# Antibody variants against a NETI motif-containing protein

Target, a NETI motif-containing protein from Bacillaceae: MKPKKQTFEVGANETISDCLARMEREGYRPVRRIEKPVFAQKNSKAEPKYVRQRIVFEGIRTDGNDFA

Starting antibody Fv: VH: QVQLVQSGAEVKKPGASVKVSCKASGYTSTPGNINWMRQAPGQGLEWMGWISLYSGRTTYADKFQGRVTFTLDTSISTAYMELSRLRSDDTAVYYCARPDPGYFGWLISKWGQGTLVTVSS VL: DVVMTQSPLSLPVTLGQPASISCRSSQSDLDSNVLGLLHWYLQKPGQSPQLLIYLIDVRAWGVPDRFSGSGSGTDFTLKISRVEAEDVGVYYCMQEGIKTRTFGQGTKLEIK

Predicted complex (target, then binder):
Amino acid sequence: MKPKKQTFEVGANETISDCLARMEREGYRPVRRIEKPVFAQKNSKAEPKYVRQRIVFEGIRTDGNDFA
Amino acid sequence: QVQLVQSGAEVKKPGASVKVSCKASGYTSTPGNINWMRQAPGQGLEWMGWISLYSGRTTYADKFQGRVTFTLDTSISTAYMELSRLRSDDTAVYYCARPDPGYFGWLISKWGQGTLVTVSS
Amino acid sequence: DVVMTQSPLSLPVTLGQPASISCRSSQSDLDSNVLGLLHWYLQKPGQSPQLLIYLIDVRAWGVPDRFSGSGSGTDFTLKISRVEAEDVGVYYCMQEGIKTRTFGQGTKLEIK
Repeated sequence: MKPKKQTFEVGANETISDCLARMEREGYRPVRRIEKPVFAQKNSKAEPKYVRQRIVFEGIRTDGNDFA
Repeated sequence: QVQLVQSGAEVKKPGASVKVSCKASGYTSTPGNINWMRQAPGQGLEWMGWISLYSGRTTYADKFQGRVTFTLDTSISTAYMELSRLRSDDTAVYYCARPDPGYFGWLISKWGQGTLVTVSS
Repeated sequence: DVVMTQSPLSLPVTLGQPASISCRSSQSDLDSNVLGLLHWYLQKPGQSPQLLIYLIDVRAWGVPDRFSGSGSGTDFTLKISRVEAEDVGVYYCMQEGIKTRTFGQGTKLEIK
């Protein structure tokens, strides 16, 4: 049985739209957007530098095939 | 060309009921929900609830629970909203809305033209 | 229930100038990196509402790039880089909820 809540991360090589389409195919609609910044350091003494955002959608299971 | 065409304006007395229709044309096999909103004169939009085009399941906003009923007649591609025990503050333009093709099934994106319901004694 | 608070409620703007509309969610479990899903609608005079921006920052089909959206935590912003006469109307935010949808009160944009 699929869980009522599930997260879906936008892949590095996919668009937000692609991720949302995948969510819809799996029977989930988005309710929250979580943004997690990614930082990198050259070494332990260098200041971390922003690289990109990780975008994660929290989805809830839809009622049957409401979107199919 | 997808369209949502609603029934004409209604004048009702307090205590009566009104049933507004919303007919979809140009839609084929597009899933999603029909949402209902209203807008009192000079005021903002208010969400009333939705009905699933697939399952017929309904969700009503708390304010309208017990007074509103959404139904479907899929044979004529028409959704209905019935509001009972009307009061003067139910005077509003009532809208149906659903996803356009090409948008996600949960997205309110295409709106009907609106139906004015006037409740006066 | 979630309450969406828009500011300002009335926004007179000079043609060609920028405009900014704020929308705040009362949803207490959001923070700066967790955002509710918010859409923007425009209701031009005498018309039904139309979708303007969805998912915080995605422009709907046919919407000019002078419109942009952003959000942080419970705070969301719609910006118009240069207001044109056709932008007159009432702007509504709406937040997706688990069971419900909630509109803000609206912001009336006028040319002064």

The site comprised a helix (I16 to E24), strand residues (R29 to E35, F57 and I60) and the C-terminal loop (G64 to A68). Target residues have no prefix, while H: and L: mark the antibody's heavy and light chains, each numbered sequentially. All structures and binding effects here were computed, not measured. Each variant was built on the working design, the best so far.

## CDR-L1 and the target strand

The H:Y54->T, L:V34->R variant was predicted to bind about as well as the starting design. H:T54 lost the tyrosine's packing against N65. L:R34 traded contact with I34 for packing on R32 and a salt bridge to E58, but repulsion from K5 and R32 may have offset any benefit.

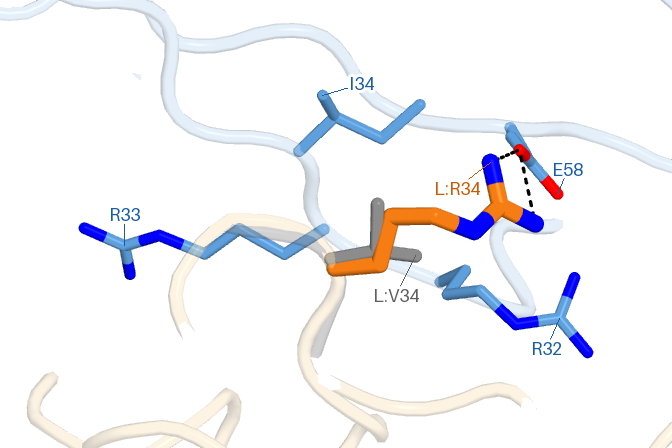
L:V34->R beside R32, R33, I34 and E58, with the old side chain gray, the new one orange and target residues blue. Dashes in these pictures mark polar contacts in a single prediction; the discussion ignores those that don't recur across predictions.

Consider L:V34->Y with L:L35->N: predicted affinity was essentially unchanged. The tyrosine reached R32 as well as I34. The asparagine stopped packing against E35 but kept the backbone hydrogen bond to R33, which needs no particular side chain.

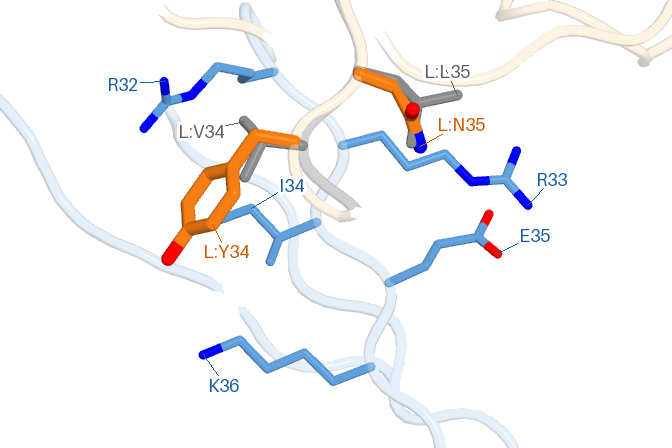
L:L35->N and L:V34->Y along target residues R32 to K36.

For the binder carrying L:D29->E and L:N33->Y, modelled association was on par with the working design. The longer acid preserved the salt bridge to R32. L:Y33 retained backbone pairing with E35 and added packing against K36 and P37, without net benefit.

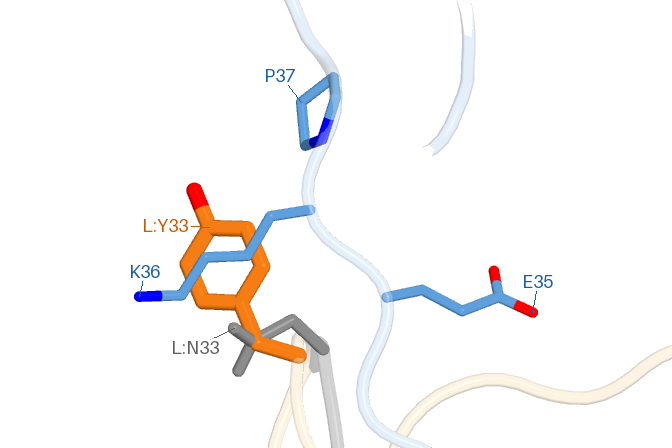
L:N33->Y near E35, K36 and P37.

Assessed together, L:L30->Q and L:L35->K performed like the working design in the predictions. L:L30 had only grazed R32, so little was lost there. L:K35 kept the leucine's contacts and added a salt bridge to E35; such surface bridges often barely repay the cost of shedding water.

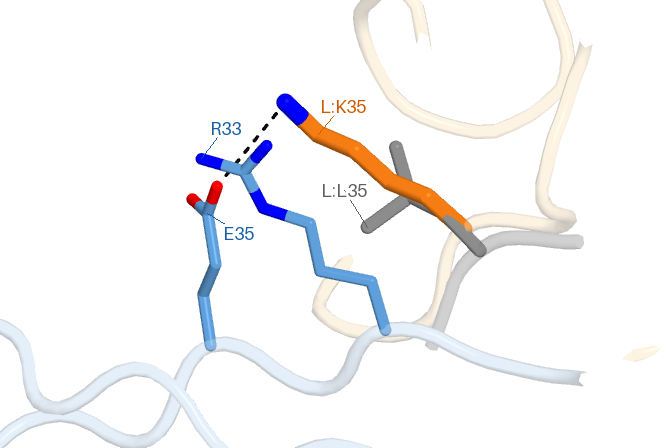
L:L35->K beside R33 and E35.

## The CDR3 loops and their neighbours

The L:V34->E, L:L37->Q, L:I98->P variant was predicted to bind far more weakly. The original side chains had covered I34, P30 to R32, and I60, respectively. No reliable pose emerged, so the new contacts were unknown. Lost hydrophobic packing was a plausible cause, as was proline disturbing the backbone that had bonded to R29.

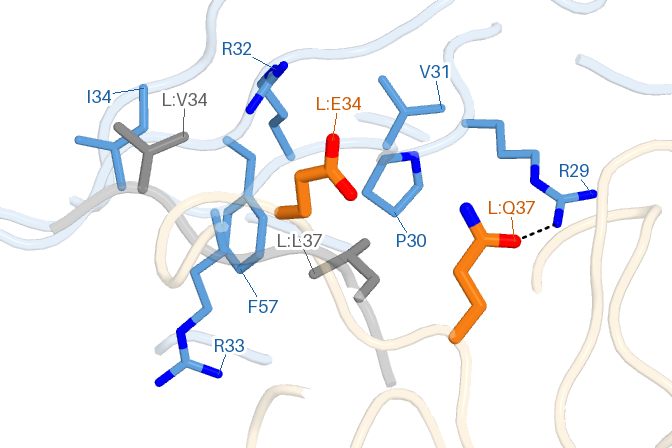
L:L37->Q and L:V34->E with target residues R29 to I34 and F57.

With L:I56->R and L:G97->D, predicted affinity was neither raised nor lowered. Where isoleucine had brushed R33, arginine bridged to E35 but brought like charges together at R33. L:D97 lost the glycine's backbone hydrogen bond to R29. Gains and losses may have cancelled.

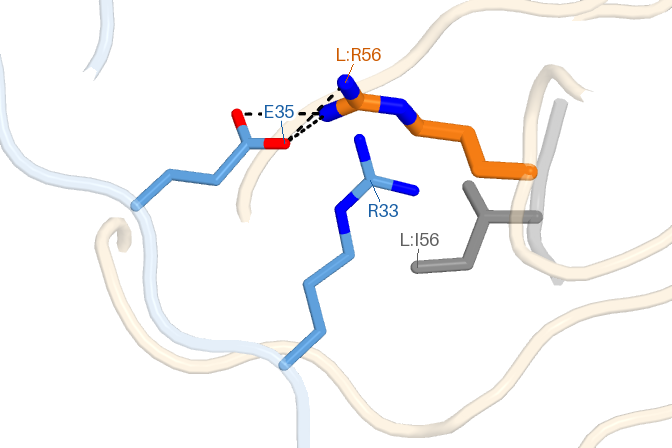
L:I56->R near R33 and E35.

For the binder carrying H:P31->K, H:G105->S and L:I98->L, predicted association was favored, and it replaced the start as the working design. H:S105 kept the backbone hydrogen bond to E24 on the helix and added another through its hydroxyl. H:K31 made no lasting contact, while L:L98 left I60 but still bonded to R29. Elsewhere, H:W50 settled against F67. The serine offered the simplest explanation, although no variant isolated it.

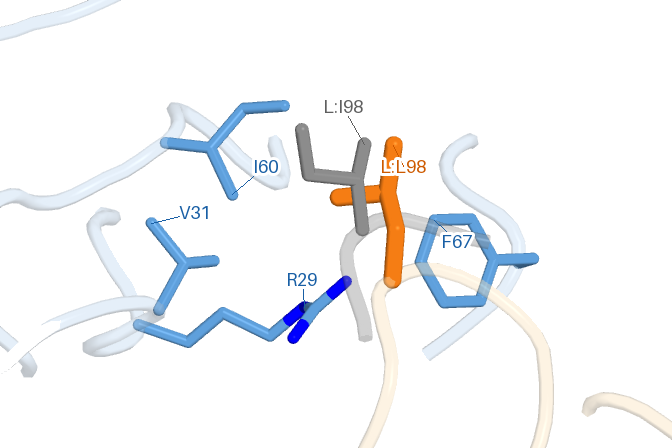
L:I98->L among R29, V31, I60 and F67.

## The CDR2 loops and adjoining contacts

Assessed together, H:Y54->T, H:F104->M and L:N33->W underperformed the new working design in the predictions. Methionine reached only L20, whereas phenylalanine had also covered A21 and E24. H:T54 lost N65, and L:W33 kept only backbone pairing at E35 while leaning on K36 and P37. Similar mutations at those two positions had been tolerated, casting suspicion on the lost phenylalanine.

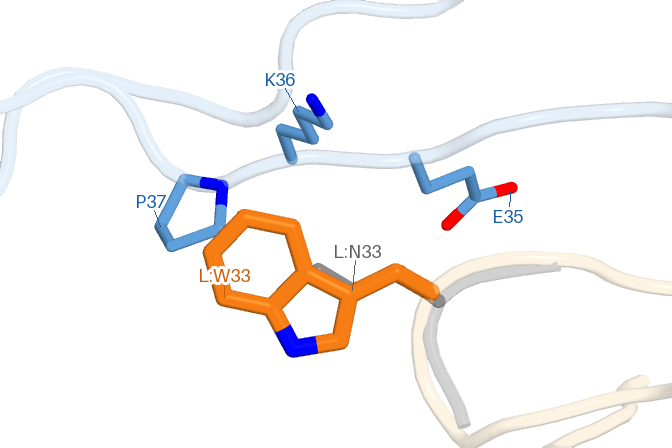
L:N33->W near E35, K36 and P37.

The L:D57->E, L:L98->M variant was predicted to bind about as tightly as the working design. Glutamate conserved the charge and the salt bridge to R33. Methionine reached I60, and CDR-H2 gained hydrogen bonds to D63 but lost packing on N65 and F67, apparently an even exchange.

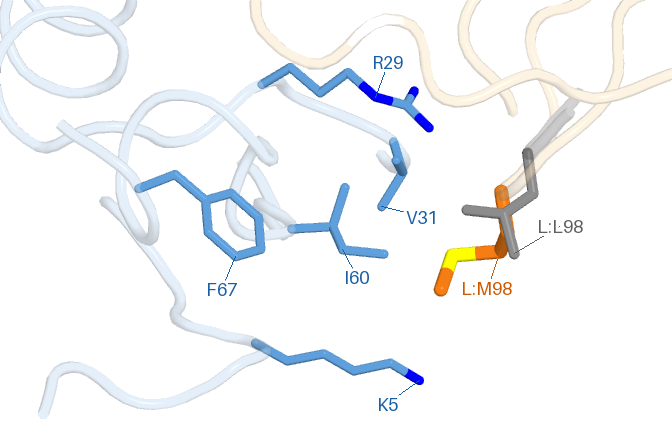
L:L98->M among K5, R29, V31, I60 and F67.

Consider H:R57->K with L:N33->K: predicted affinity was lowered. Both residues at H:57 merely skimmed the terminal loop. L:K33 kept backbone pairing with E35 and touched P37, but gave up the asparagine's other E35 contacts. L:L55 also lost its hold on R33 and F57, so the cost may have been distributed.

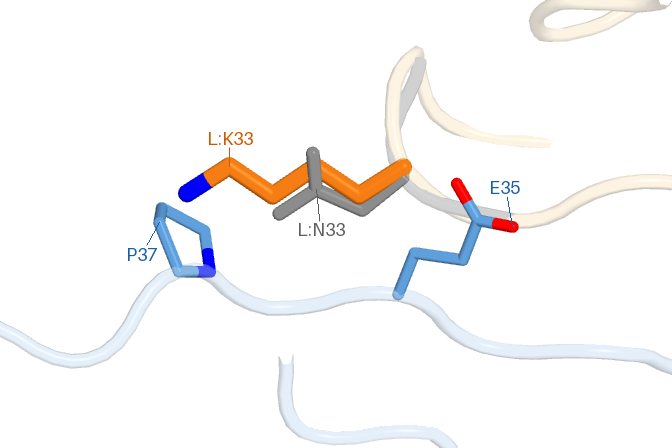
L:N33->K beside E35 and P37.

For the binder carrying H:W50->M and L:D57->W, modelled association was disfavored. Methionine lost the aromatic packing against F67. L:W57 exchanged the R33 salt bridge for packing on I16 and I55, and H:S105 lost its bonds to E24. The new hydrophobic contact seemed unable to repay these losses.

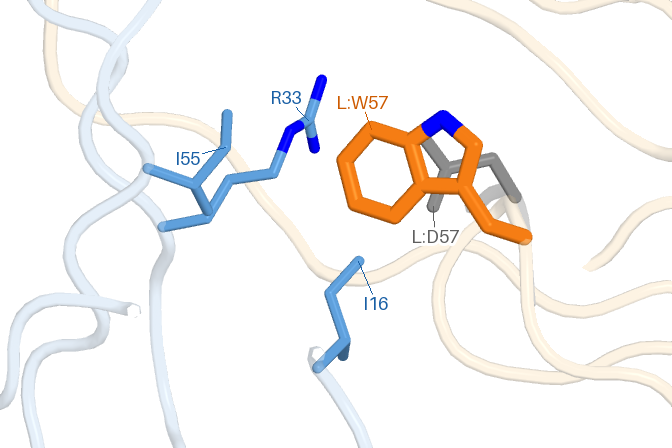
L:D57->W with I16, R33 and I55.

## CDR-H3 and the target helix

Assessed together, H:Y103->G and L:E96->Q outperformed the working design in the predictions and were carried forward. The tyrosine had made no stable contact, and glycine only grazed E24. Both residues at L:96 lay at the fringe of R29, with glutamine also near P30. These contacts did not explain the gain.

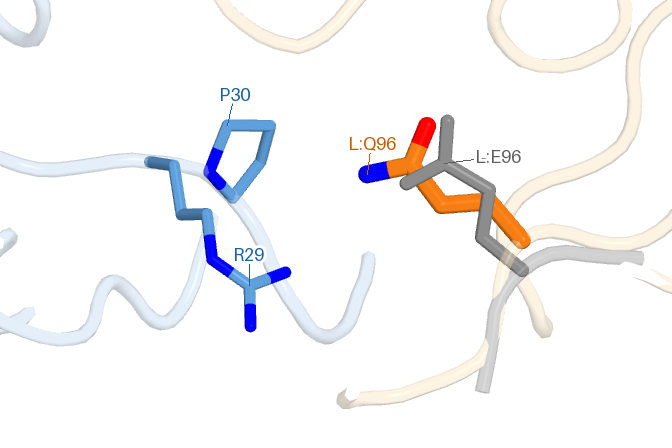
L:E96->Q near R29 and P30.

The H:F104->H, L:L35->F variant was predicted to bind more weakly. Histidine still rested on L20, and L:F35 kept the leucine's contacts while adding packing on R33. With no contact lost, the cause was uncertain, though a more polar ring may have suited the hydrophobic L20 less well.

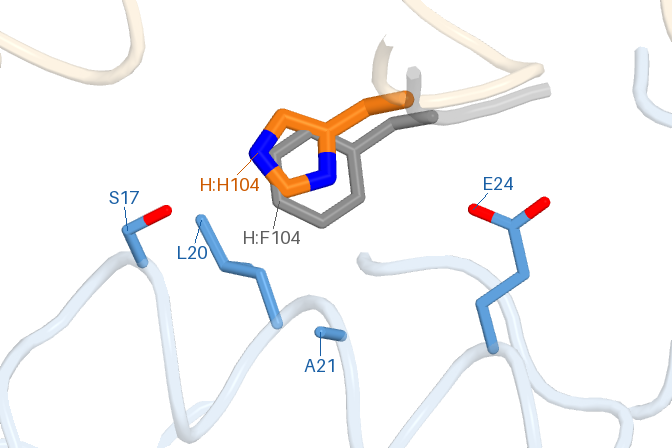
H:F104->H beside S17, L20, A21 and E24.

## The terminal loop and the strand

With H:S55->D and L:V34->A, predicted affinity stayed about level. Hydrogen bonds to D66 from H:S55 and H:S52 disappeared, and the small alanine gave up the valine's packing on R32. A new salt bridge from L:D31 to R32 may have compensated.

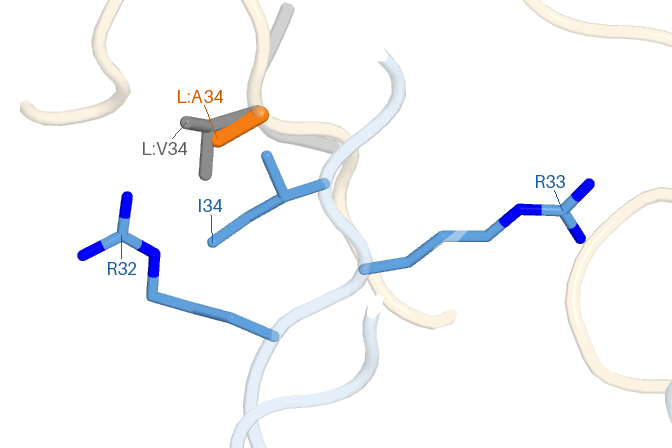
L:V34->A beside R32, R33 and I34.

For the binder carrying H:Y54->K and L:R101->L, predicted association was favored, making it the working design. Lysine gave up the tyrosine's contact with G64, while leucine, replacing an unengaged arginine, just reached A68. Nearby, H:W50 gained packing on D66 and A68, and H:N33 bonded to the backbone of F67. The benefit may thus have been indirect, through better seating of the terminal loop.

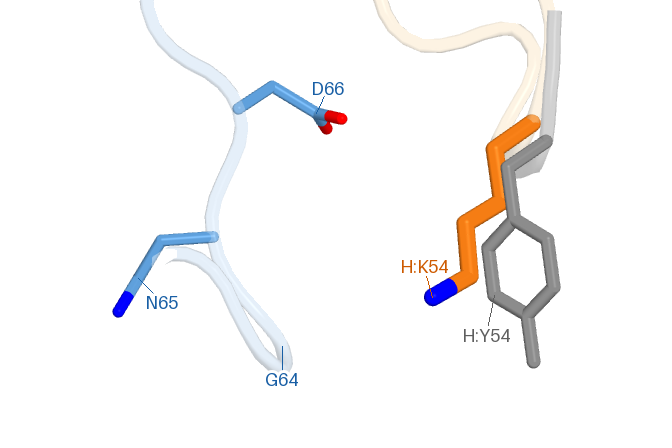
H:Y54->K near G64, N65 and D66.

Assessed together, L:N33->D and L:L37->Y fell short of the working design in the predictions. Aspartate lost the hydrogen bonds to E35, perhaps through charge repulsion. Tyrosine bonded to R29 and P30 but abandoned the leucine's packing on V31 and R32. L:L35 also lost its backbone pairing with R33, suggesting that CDR-L1 had peeled away from the strand.

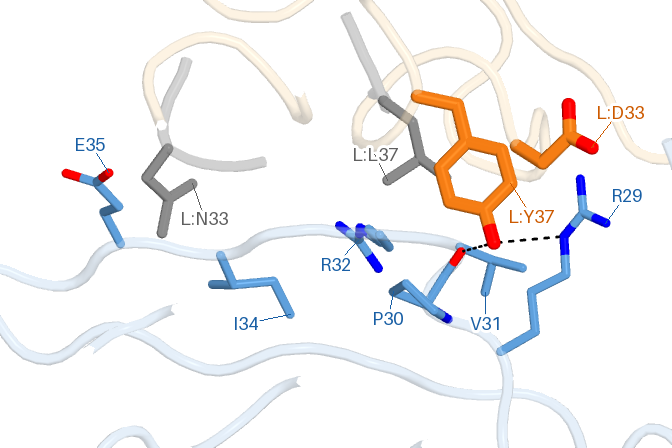
L:L37->Y and L:N33->D with R29 to R32, I34 and E35.

## The whole interface

The best design combined H:P31->K, H:Y54->K, H:Y103->G, H:G105->S, L:E96->Q, L:I98->L and L:R101->L. It was predicted to bind far better than the start, with a confidently modelled interface.

Its sequence: VH: QVQLVQSGAEVKKPGASVKVSCKASGYTSTKGNINWMRQAPGQGLEWMGWISLKSGRTTYADKFQGRVTFTLDTSISTAYMELSRLRSDDTAVYYCARPDPGGFSWLISKWGQGTLVTVSS VL: DVVMTQSPLSLPVTLGQPASISCRSSQSDLDSNVLGLLHWYLQKPGQSPQLLIYLIDVRAWGVPDRFSGSGSGTDFTLKISRVEAEDVGVYYCMQQGLKTLTFGQGTKLEIK

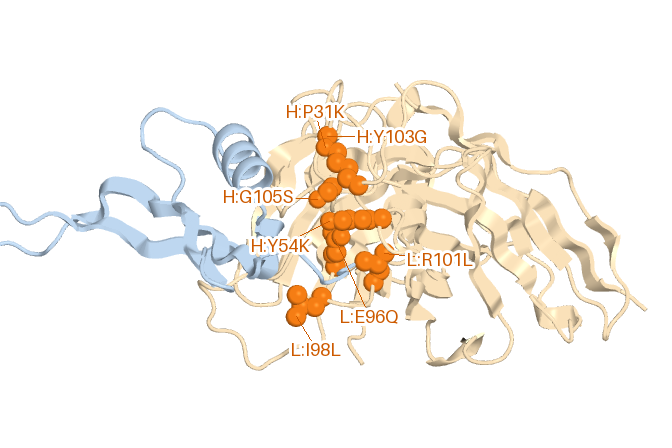
The final complex, with the target pale blue, the binder pale orange and side chains differing from the start as orange spheres.

At the helix, the predictions favored hydrophobic aromatics against L20, supplied by H:F104 and H:W106, and a small hydroxyl side chain at H:105 for E24. Along the strand, they favored backbone pairing from L:N33 and L:L35, leucine at L:37 over P30 to R32, and an acid at L:57 facing R33. At the terminal loop, the favored design used H:W50 and L:L98 for packing against F67, with polar CDR-H2 residues around D66.

L:34 and L:35 accepted varied side chains, and extra salt bridges brought no clear predicted gain. The combinations to avoid were those replacing H:F104, H:W50 or L:L37, removing the acid at L:57, or placing a charge at L:33. Because mutations always came in groups, each of these single-position preferences remained an inference.